Target, the prolyl 4-hydroxylase alpha subunit domain-containing protein from Smittium (possibly a single domain of it): MEEYDGEWPVLNFYGDKSADAVSKSPVLCELAPNQIYTIDNFLTDKQCKDFIKIIETEINRDPEKAQIVPSKKPGYAFRNNYRISYNSTGLASELWHQTGLKKIVSENIKIVGKDPIGLHENIRLYKYSPGQKFGKHYDDHLFNYQGKRTEYTLLIYLNDLEDYISETGTEEATSYPSNPASNKQEKAKNKDLIKKNRSKPSASTPVSSKKSGCGGETVFYSSKPFYQLSVKPKGGMLLLHKHGADCLIHEGRKVAQGIKYVLRSDVLYE

Starting binder, a nanobody (VHH): QVQLQESGGGLVQAGGSLRLSCAASGSKVERHLVGWYRQAPGKQREFVAISHRVATILAGSVKGRFTISRDNAKNTVYLQMNSLEPEDTAVYYCNVKKGTVHYWGQGTQVTVSA

The predicted pose of the binder on its target:
């Protein structure tokens, strides 16, 4: 597994203290007990943008290699997004120790007889362009070299999809990667207003005659108790979900508009 | 100090629609888990739909028929109920979870006739 040969974004509190970090604290929410949790404000806007720059740079080195080719084999979920993968014990350690994550997980996300001990070093970075998805699947445990097992999938959403919508509808015609962050102040305000209006449900009609959102949700399906849980990507938000034998079937819904960027690791327990 | 007032219940024929509203005061719905539960006569209270700022949870029995939404400016949570069935007859309660504490409204009756 390749190591990243550049610099990872600075994650310590001092590196982002001058931005908007002072007024935003990580906020844990339990969406489903022992199954699904979110942590709002886990990464700052700057940290997210820096990760996105890495994703775009590394994909553009070899886009064909970076794109997952869907498997035709029975039992394999459809998946066609871009993926970049690196081993980085350094980044895994920084994400665990420098962000408050260790304290939040240790205090709130308990497994009987085990303690959380860190993040798996395999850092995966994903990009979903319009039309891309990850079909229904479940996540299995991973093991590190000492035989310690992961128990939770960790996803960090790096952006709001609405901030990455192409203006022309022929976005392949623009040779410049959009940097919504550099133009963000007025666009973000307008996007917030648009999101407010889009949060009104379409009259619960099953017809897809009206696009009301960008897609790209992470959706979980439970049969007992019977429910569906949908998580809308939000920049800087971390999602934890149980994997292994207790894993709920889940998917990344197709991106209809915009782009979805995600960082993935996994939480080790012993 | 958190107060919840439901409205919009009533009698409707099967196949019809209702929209429930829950006006909240003393807490901002934007920052909390908010939602709808229901209790039919002789049954335990069950969740119907729960919303958080980026997440939505729907009971499987109402998936495709019910939609939860928020208006953060009005501090109000809505439940749009379509394709109503007699089995949806219940008292519907608004709920706000603030930390580990649940706050409930008084409930609004929904009756679906055959």
């Amino acid at each position: 597994m390749e190591e990243y040969d550049g610099e990872w974004p600075v994650l310590n509190f001092y590196g982002d203290k001058s931005a908007d970090a002072v007024s935003k604290s990580p906020v844990l929410c339990e969406l489903a007990p022992n199954q699904i949790y979110t942590i709002d404000n886990f990464l700052t806007d700057k940290q997210c943008k820096d990760f996105i720059k890495i994703i775009e740079t590394e994909i553009n080195r070899d886009p064909e290699k970076a794109q997952i080719v869907p498997s035709k084999k029975p039992g394999y979920a459809f998946r066609n997004n871009y993926r970049i993968s690196y081993n980085s014990t350094g980044l895994a350690s920084e994400l665990w120790h420098q962000t408050g994550l260790k304290k939040i997980v240790s205090e709130n996300i308990k497994i009987v007889g085990k303690d959380p001990i860190g993040l798996h070093e395999n850092i995966r970075l994903y990009k979903y362009s319009p039309g891309q998805k990850f079909g229904k699947h479940y996540d299995d445990h991973l093991f590190n070299y000492q035989g310690k097992r992961t128990e939770y999938t960790l996803l960090i959403y790096l952006n709001d999809l609405e901030d990455y919508i192409s203006e022309t509808g022929t976005e392949e015609a623009t040779s410049y990667p959009s940097n919504p962050a550099s133009n963000k102040q007025e666009k973000a305000k307008n996007k917030d207003l648009i999101k407010k209006n889009r949060s009104k449900p379409s009259a619960s009609t099953p017809v897809s005659s009206k696009k009301s959102g960008c897609g790209g949700e992470t959706v979980f399906y439970s049969s007992k108790p019977f429910y569906q849980l949908s998580v809308k990507p939000k920049g800087g938000m971390l999602l934890l979900h149980k994997h292994g034998a207790d894993c709920l079937i889940h998917e990344g819904r197709k991106v209809a508009q915009g782009i979805k960027y995600v960082l993935r690791s996994d939480v080790l327990y012993e | 100090q958190v107060q919840l007032q439901e409205s919009g219940g009533g009698l409707v024929q099967a196949g019809g629609s209702l929209r429930l509203s829950c006006a909240a005061s003393g807490s901002k719905v934007e920052r909390h888990l908010v939602g709808w539960y229901r209790q039919a006569p002789g049954k335990q209270r069950e969740f119907v739909a729960i919303s958080h700022r980026v997440a939505t949870i729907l009971a499987g029995s109402v998936k495709g028929r019910f939609t939860i939404s928020r208006d953060n400016a009005k501090n109000t949570v809505y439940l749009q109920m379509n394709s109503l069935e007699p089995e949806d007859t219940a008292v519907y309660y608004c709920n706000v979870k603030k930390g580990t504490v649940h706050y409930w409204g008084q409930g609004t009756q929904v009756t679906v006739s055959a």

Residues are numbered sequentially along each chain, not by an antibody scheme. All structures and binding effects described here were computed, and none is an experimental finding.

The site centred on the target strand from Y227 to V231, flanked by loop residues F226, K232 and K234, with C29, E30, L31, T38, D40 and M237 nearby. The binder's CDR2 ran alongside this strand, and its V54, T56, L58 and framework G60 formed backbone hydrogen bonds with target K232, S230, Q228 and F226, respectively. Binder H52, V54, A55 and I57 added side-chain packing, as did framework F47 and K63. Every substitution below is in the binder.

## Round 1: R53->S

With R53->S in CDR2, binding was predicted to be better than for the starting design. The arginine had formed a salt bridge with target D40, and the serine hydrogen-bonded to the same residue. A short hydroxyl side chain may have served that carboxylate without immobilizing a long, flexible one or bringing positive charge near target K234. S53 was carried forward.

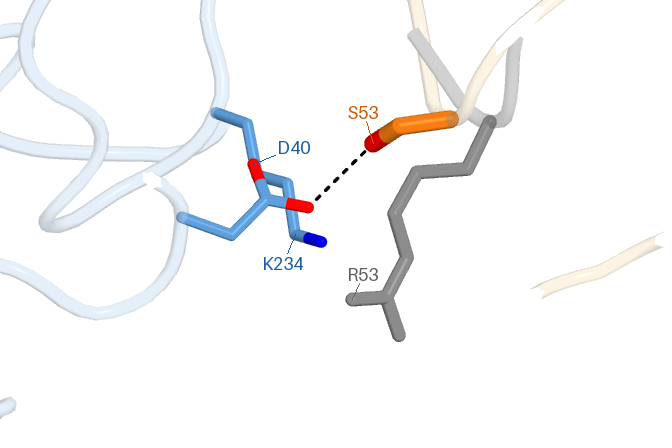
R53->S beside target D40 and K234, with the old side chain in gray, the new one in orange and target residues in blue. Here and below, any dashes link polar atoms that lie close in one sampled model; the text counts only contacts that most of the models share.

## Round 2: S53->R + I57->T

Judged against the best design so far, the S53->R + I57->T variant had a far looser predicted hold. No reliable bound arrangement emerged. Previously, binder S53 had bonded to target D40, and I57, also in CDR2, had rested against target L31, Y227 and L229. The starting design had formed an interface with R53, so suspicion fell mainly on the threonine, which is smaller and more polar than isoleucine and probably covered this hydrophobic patch poorly.

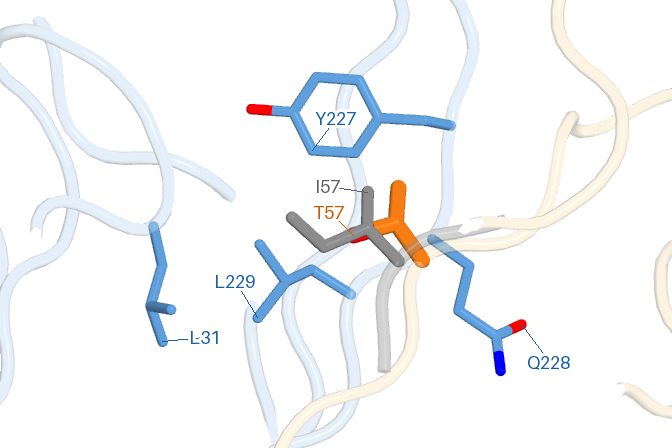
I57->T with target L31, Y227, Q228 and L229.

## Round 3: L33->Y

The change L33->Y, in CDR1, loosened the modelled hold on the target. Leucine had packed against target C29, whereas tyrosine hydrogen-bonded to the backbone of target E30. A new hydrogen bond must repay the cost of stripping water from both partners, and this one may not have made up for the lost packing. L33 stayed.

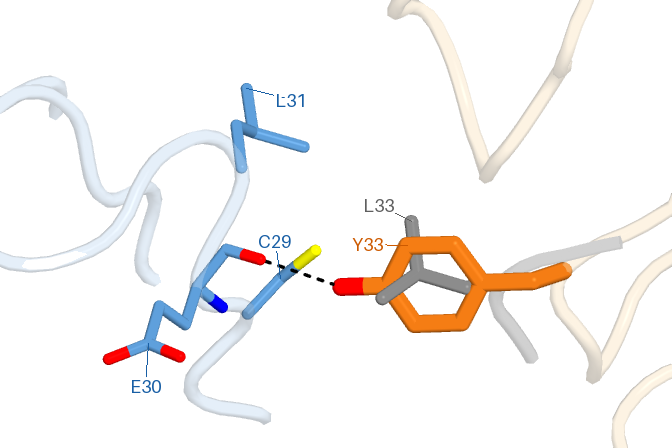
L33->Y near target C29, E30 and L31.

## Round 4: S53->G

When S53->G was made, the expected binding was poorer. Serine's hydrogen bond to target D40 disappeared, and glycine kept no consistent contact with the target. Smallness alone was therefore unlikely to explain serine's advantage over arginine. The hydroxyl appeared to matter, and glycine may also have made the loop more flexible.

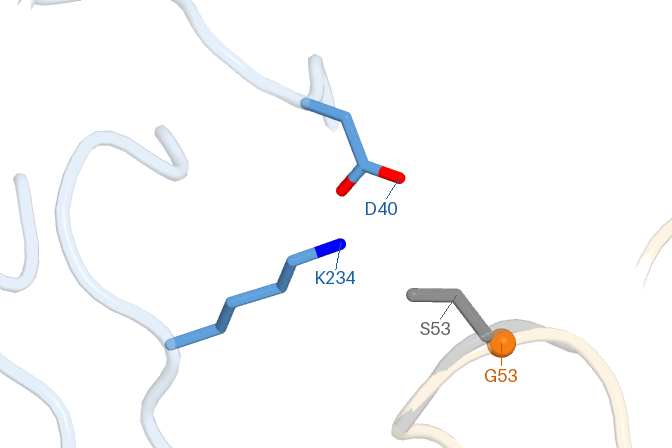
S53->G with target D40 and K234.

## Round 5: H52->F + I57->L

The H52->F + I57->L variant was predicted to grip far more loosely than the best design so far. Binder H52 had lain against target C29, and I57 against target L31, Y227 and L229, but the variant could not be placed with confidence. Both CDR2 substitutions look mild, yet phenylalanine lacks histidine's polar ring nitrogens, and leucine branches at a different carbon from isoleucine. Either could have spoiled the fit, and their effects could not be separated.

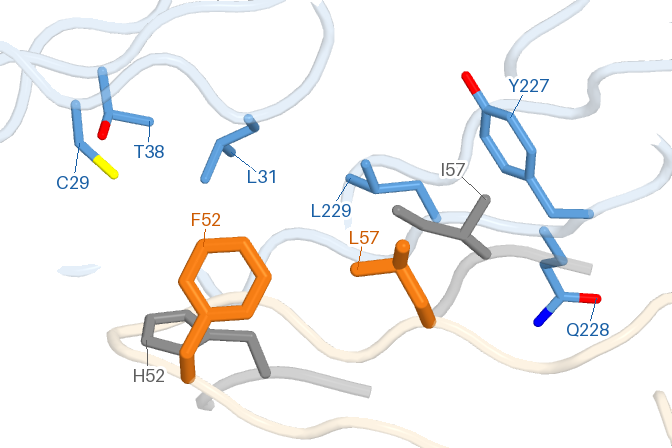
H52->F + I57->L among target C29, L31, T38, Y227, Q228 and L229.

## Round 6: A55->D

Substituting A55->D in CDR2 made the computed hold far looser. Alanine's methyl group had sat against target L31, and with aspartate there was no dependable bound structure. A larger, charged side chain was probably hard to bury against that nonpolar surface.

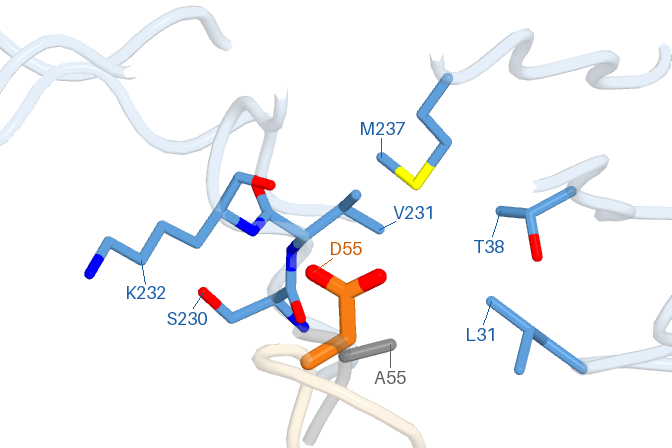
A55->D, laid onto the earlier design's pose, with target L31, T38, S230, V231, K232 and M237.

## Round 7: L58->P

With L58->P in CDR2, binding was expected to be far poorer. The leucine's backbone had hydrogen-bonded to that of target Q228, while the proline variant found no convincing position on the target. Proline has no amide hydrogen to donate and restricts backbone shape, so it likely disrupted the pairing of the strands.

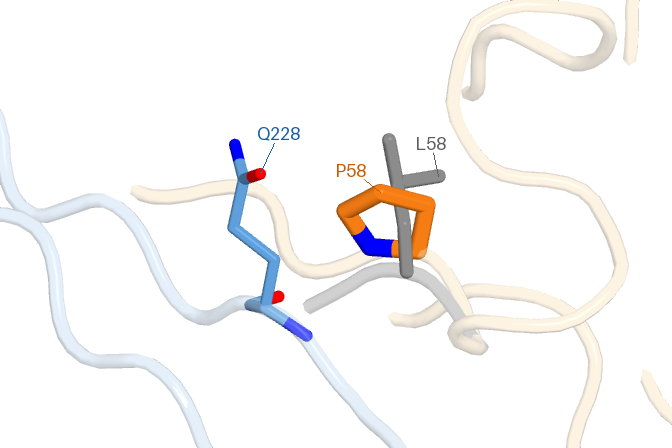
L58->P, laid onto the earlier design's pose, beside target Q228.

## Round 8: L33->F + L58->N

Against the best design so far, L33->F + L58->N gave a firmer predicted hold. Phenylalanine kept leucine's contact with target C29 and also reached target L31. Asparagine preserved the backbone bond to target Q228, while binder F47 lost its contact with target Y227. Broader nonpolar packing at 33 could have helped, as could a polar side chain at 58, where leucine had shown no packing. Neither was tested alone, and both were carried forward.

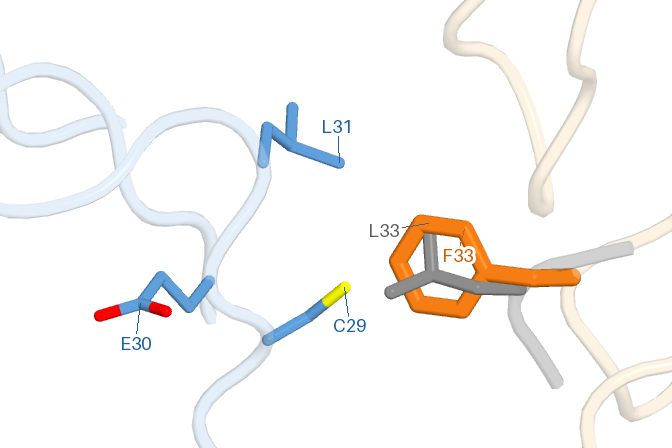
L33->F near target C29, E30 and L31.

## Round 9: R31->K + N58->Y

The paired change R31->K + N58->Y loosened the predicted hold. Neither arginine nor lysine at binder position 31, in CDR1, engaged the target steadily. Tyrosine at 58 retained the backbone bond to target Q228, and binder K63 gained contact with that same residue. These contacts did not explain the decline, and R31 and N58 stayed.

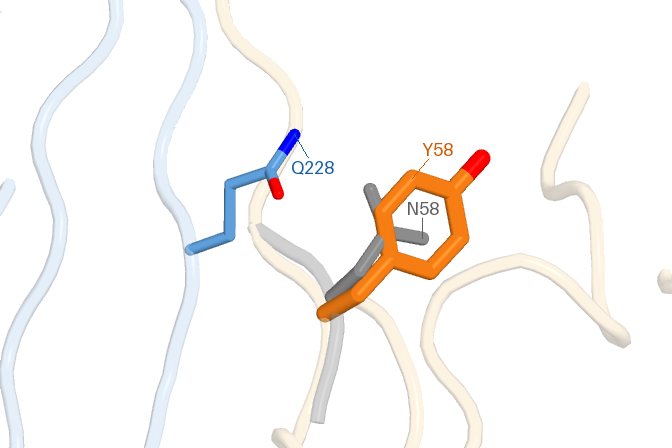
N58->Y beside target Q228.

## Round 10: A55->M

When A55->M was made, modelled binding was far poorer. Alanine's packing against target L31 gave way to a complex too uncertain to interpret. Methionine is nonpolar, so charge could not be the cause this time. Together with the aspartate result, this suggested that position 55 had room for little more than a methyl group.

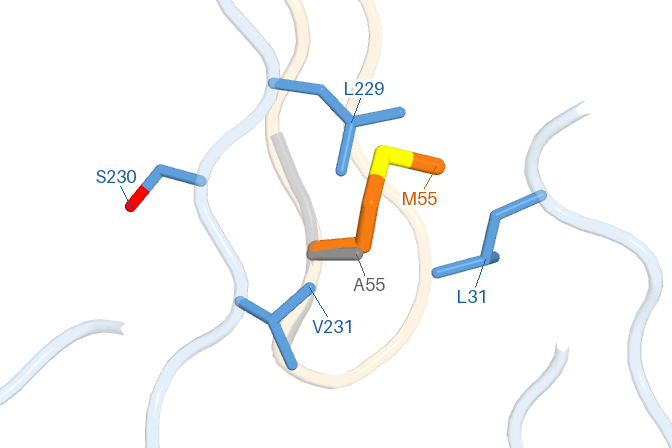
A55->M with target L31, L229, S230 and V231.

## Round 11: F33->L + V54->S

The F33->L + V54->S variant held more firmly in the prediction than the best design so far. The restored leucine only grazed target C29 and E30, where phenylalanine had packed against C29 and L31. At 54, in CDR2, serine gave up valine's contacts with target K234 and M237. It kept the packing and backbone pairing with target K232 and added a hydrogen bond to that residue's backbone.

The neighbours gained too: binder S53 bonded to target K234, A55 reached target V231, and I57 regained contact with target L31. A small polar residue at 54 may have let CDR2 settle closer, although the change at 33 could have contributed. Both substitutions were kept.

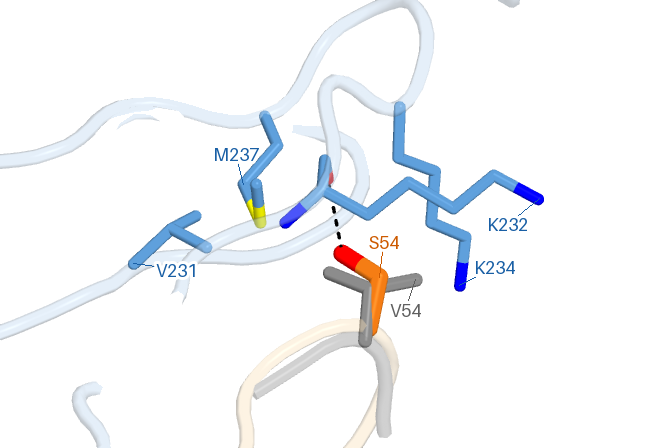
V54->S with target V231, K232, K234 and M237.

## Round 12: S54->H

Changing S54->H left the computed hold far looser. Histidine maintained the backbone pairing with target K232 and leaned on target K234 and M237, but lost serine's additional bond and packing with K232. Binder S53 also parted from target K234, and I57 from target L31. The ring seemed to gain its own contacts at its neighbours' expense.

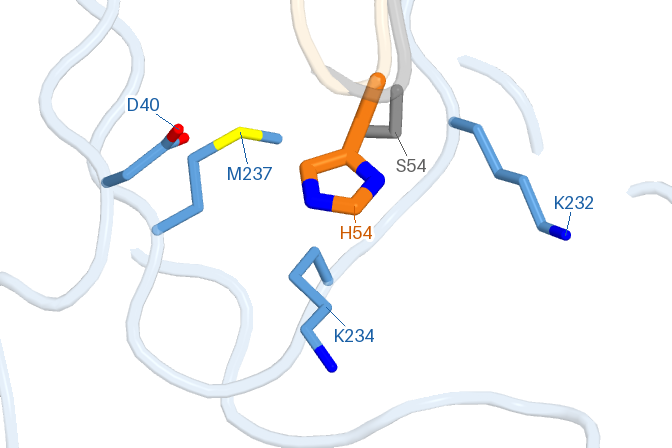
S54->H with target D40, K232, K234 and M237.

## Round 13: S54->L

With S54->L, binding was predicted to be far poorer. Leucine touched target K234 but retained only the backbone pairing from serine's contacts with target K232. Binder S53, A55 and I57 lost their respective contacts with target K234, V231 and L31. Since both a polar ring and an aliphatic chain had this kind of effect, bulk and the missing hydroxyl were the likely causes.

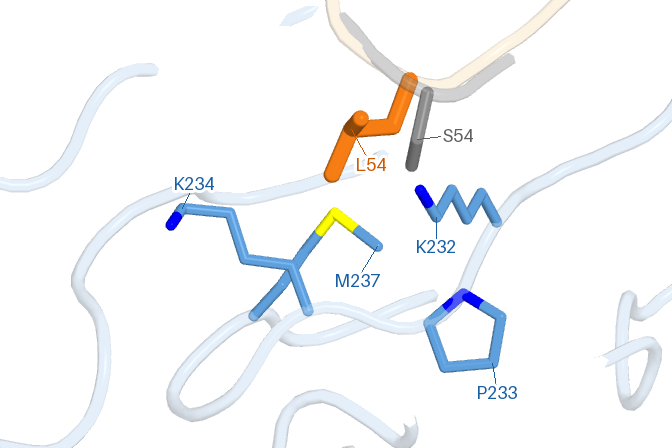
S54->L with target K232, P233, K234 and M237.

## Round 14: S54->R + N58->H

Compared with the best design so far, S54->R + N58->H had a looser expected hold. Arginine formed a salt bridge with target D160, bonded to the backbone of target P233 and packed against target K232 and K234. It kept the backbone pairing with K232, but lost serine's extra bond and placed its positive charge near that lysine. Histidine at 58 preserved the pairing with target Q228, which binder K63 now touched, while binder S53 and A55 lost target K234 and V231. Repulsion and crowding may have outweighed the new bonds, though histidine's share was unknown. Neither substitution was kept.

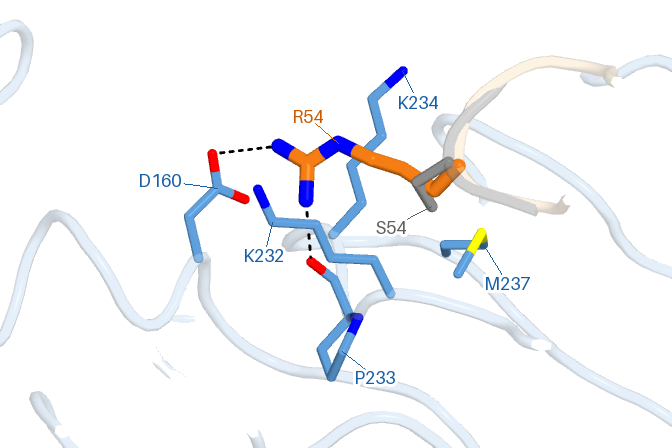
S54->R with target D160, K232, P233, K234 and M237.

## What this target wants

The best design overall came from round 11 and carried R53->S + V54->S + L58->N relative to the start. Its predicted binding was far better than the starting design's, and its interface was modelled with confidence.

Final sequence: QVQLQESGGGLVQAGGSLRLSCAASGSKVERHLVGWYRQAPGKQREFVAISHSSATINAGSVKGRFTISRDNAKNTVYLQMNSLEPEDTAVYYCNVKKGTVHYWGQGTQVTVSA

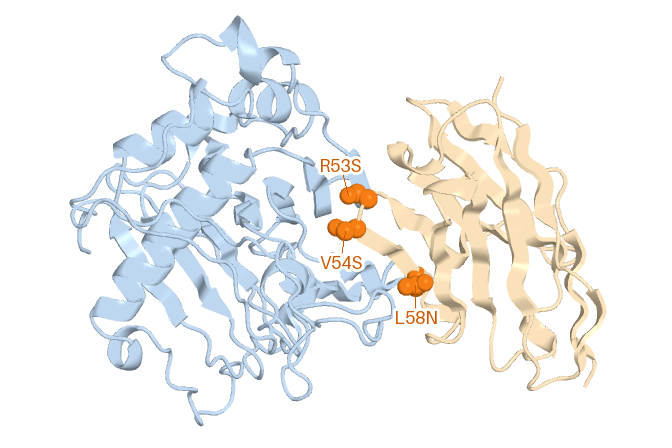
The whole final complex, with the target in pale blue, the binder in pale orange and side chains that differ from the start as orange spheres.

The predictions favored an interface carried by CDR2, with the backbone of binder positions 54, 56, 58 and 60 paired to target K232, S230, Q228 and F226. They favored small hydroxyl side chains at 53, for target D40 and K234, and at 54, for the backbone of target K232. The nonpolar patch around target L31, Y227, L229 and V231 suited a tiny alanine at binder 55 and isoleucine at 57. Histidine at 52, against target C29, and asparagine at 58 belonged to the best design, though neither was tested in isolation.

The predictions argued against proline in the paired strand, larger or charged residues at 55, bulk at 54, arginine or glycine at 53, and tyrosine at 33. They favored a snug CDR2 over larger side chains that added contacts while disturbing those of their neighbours.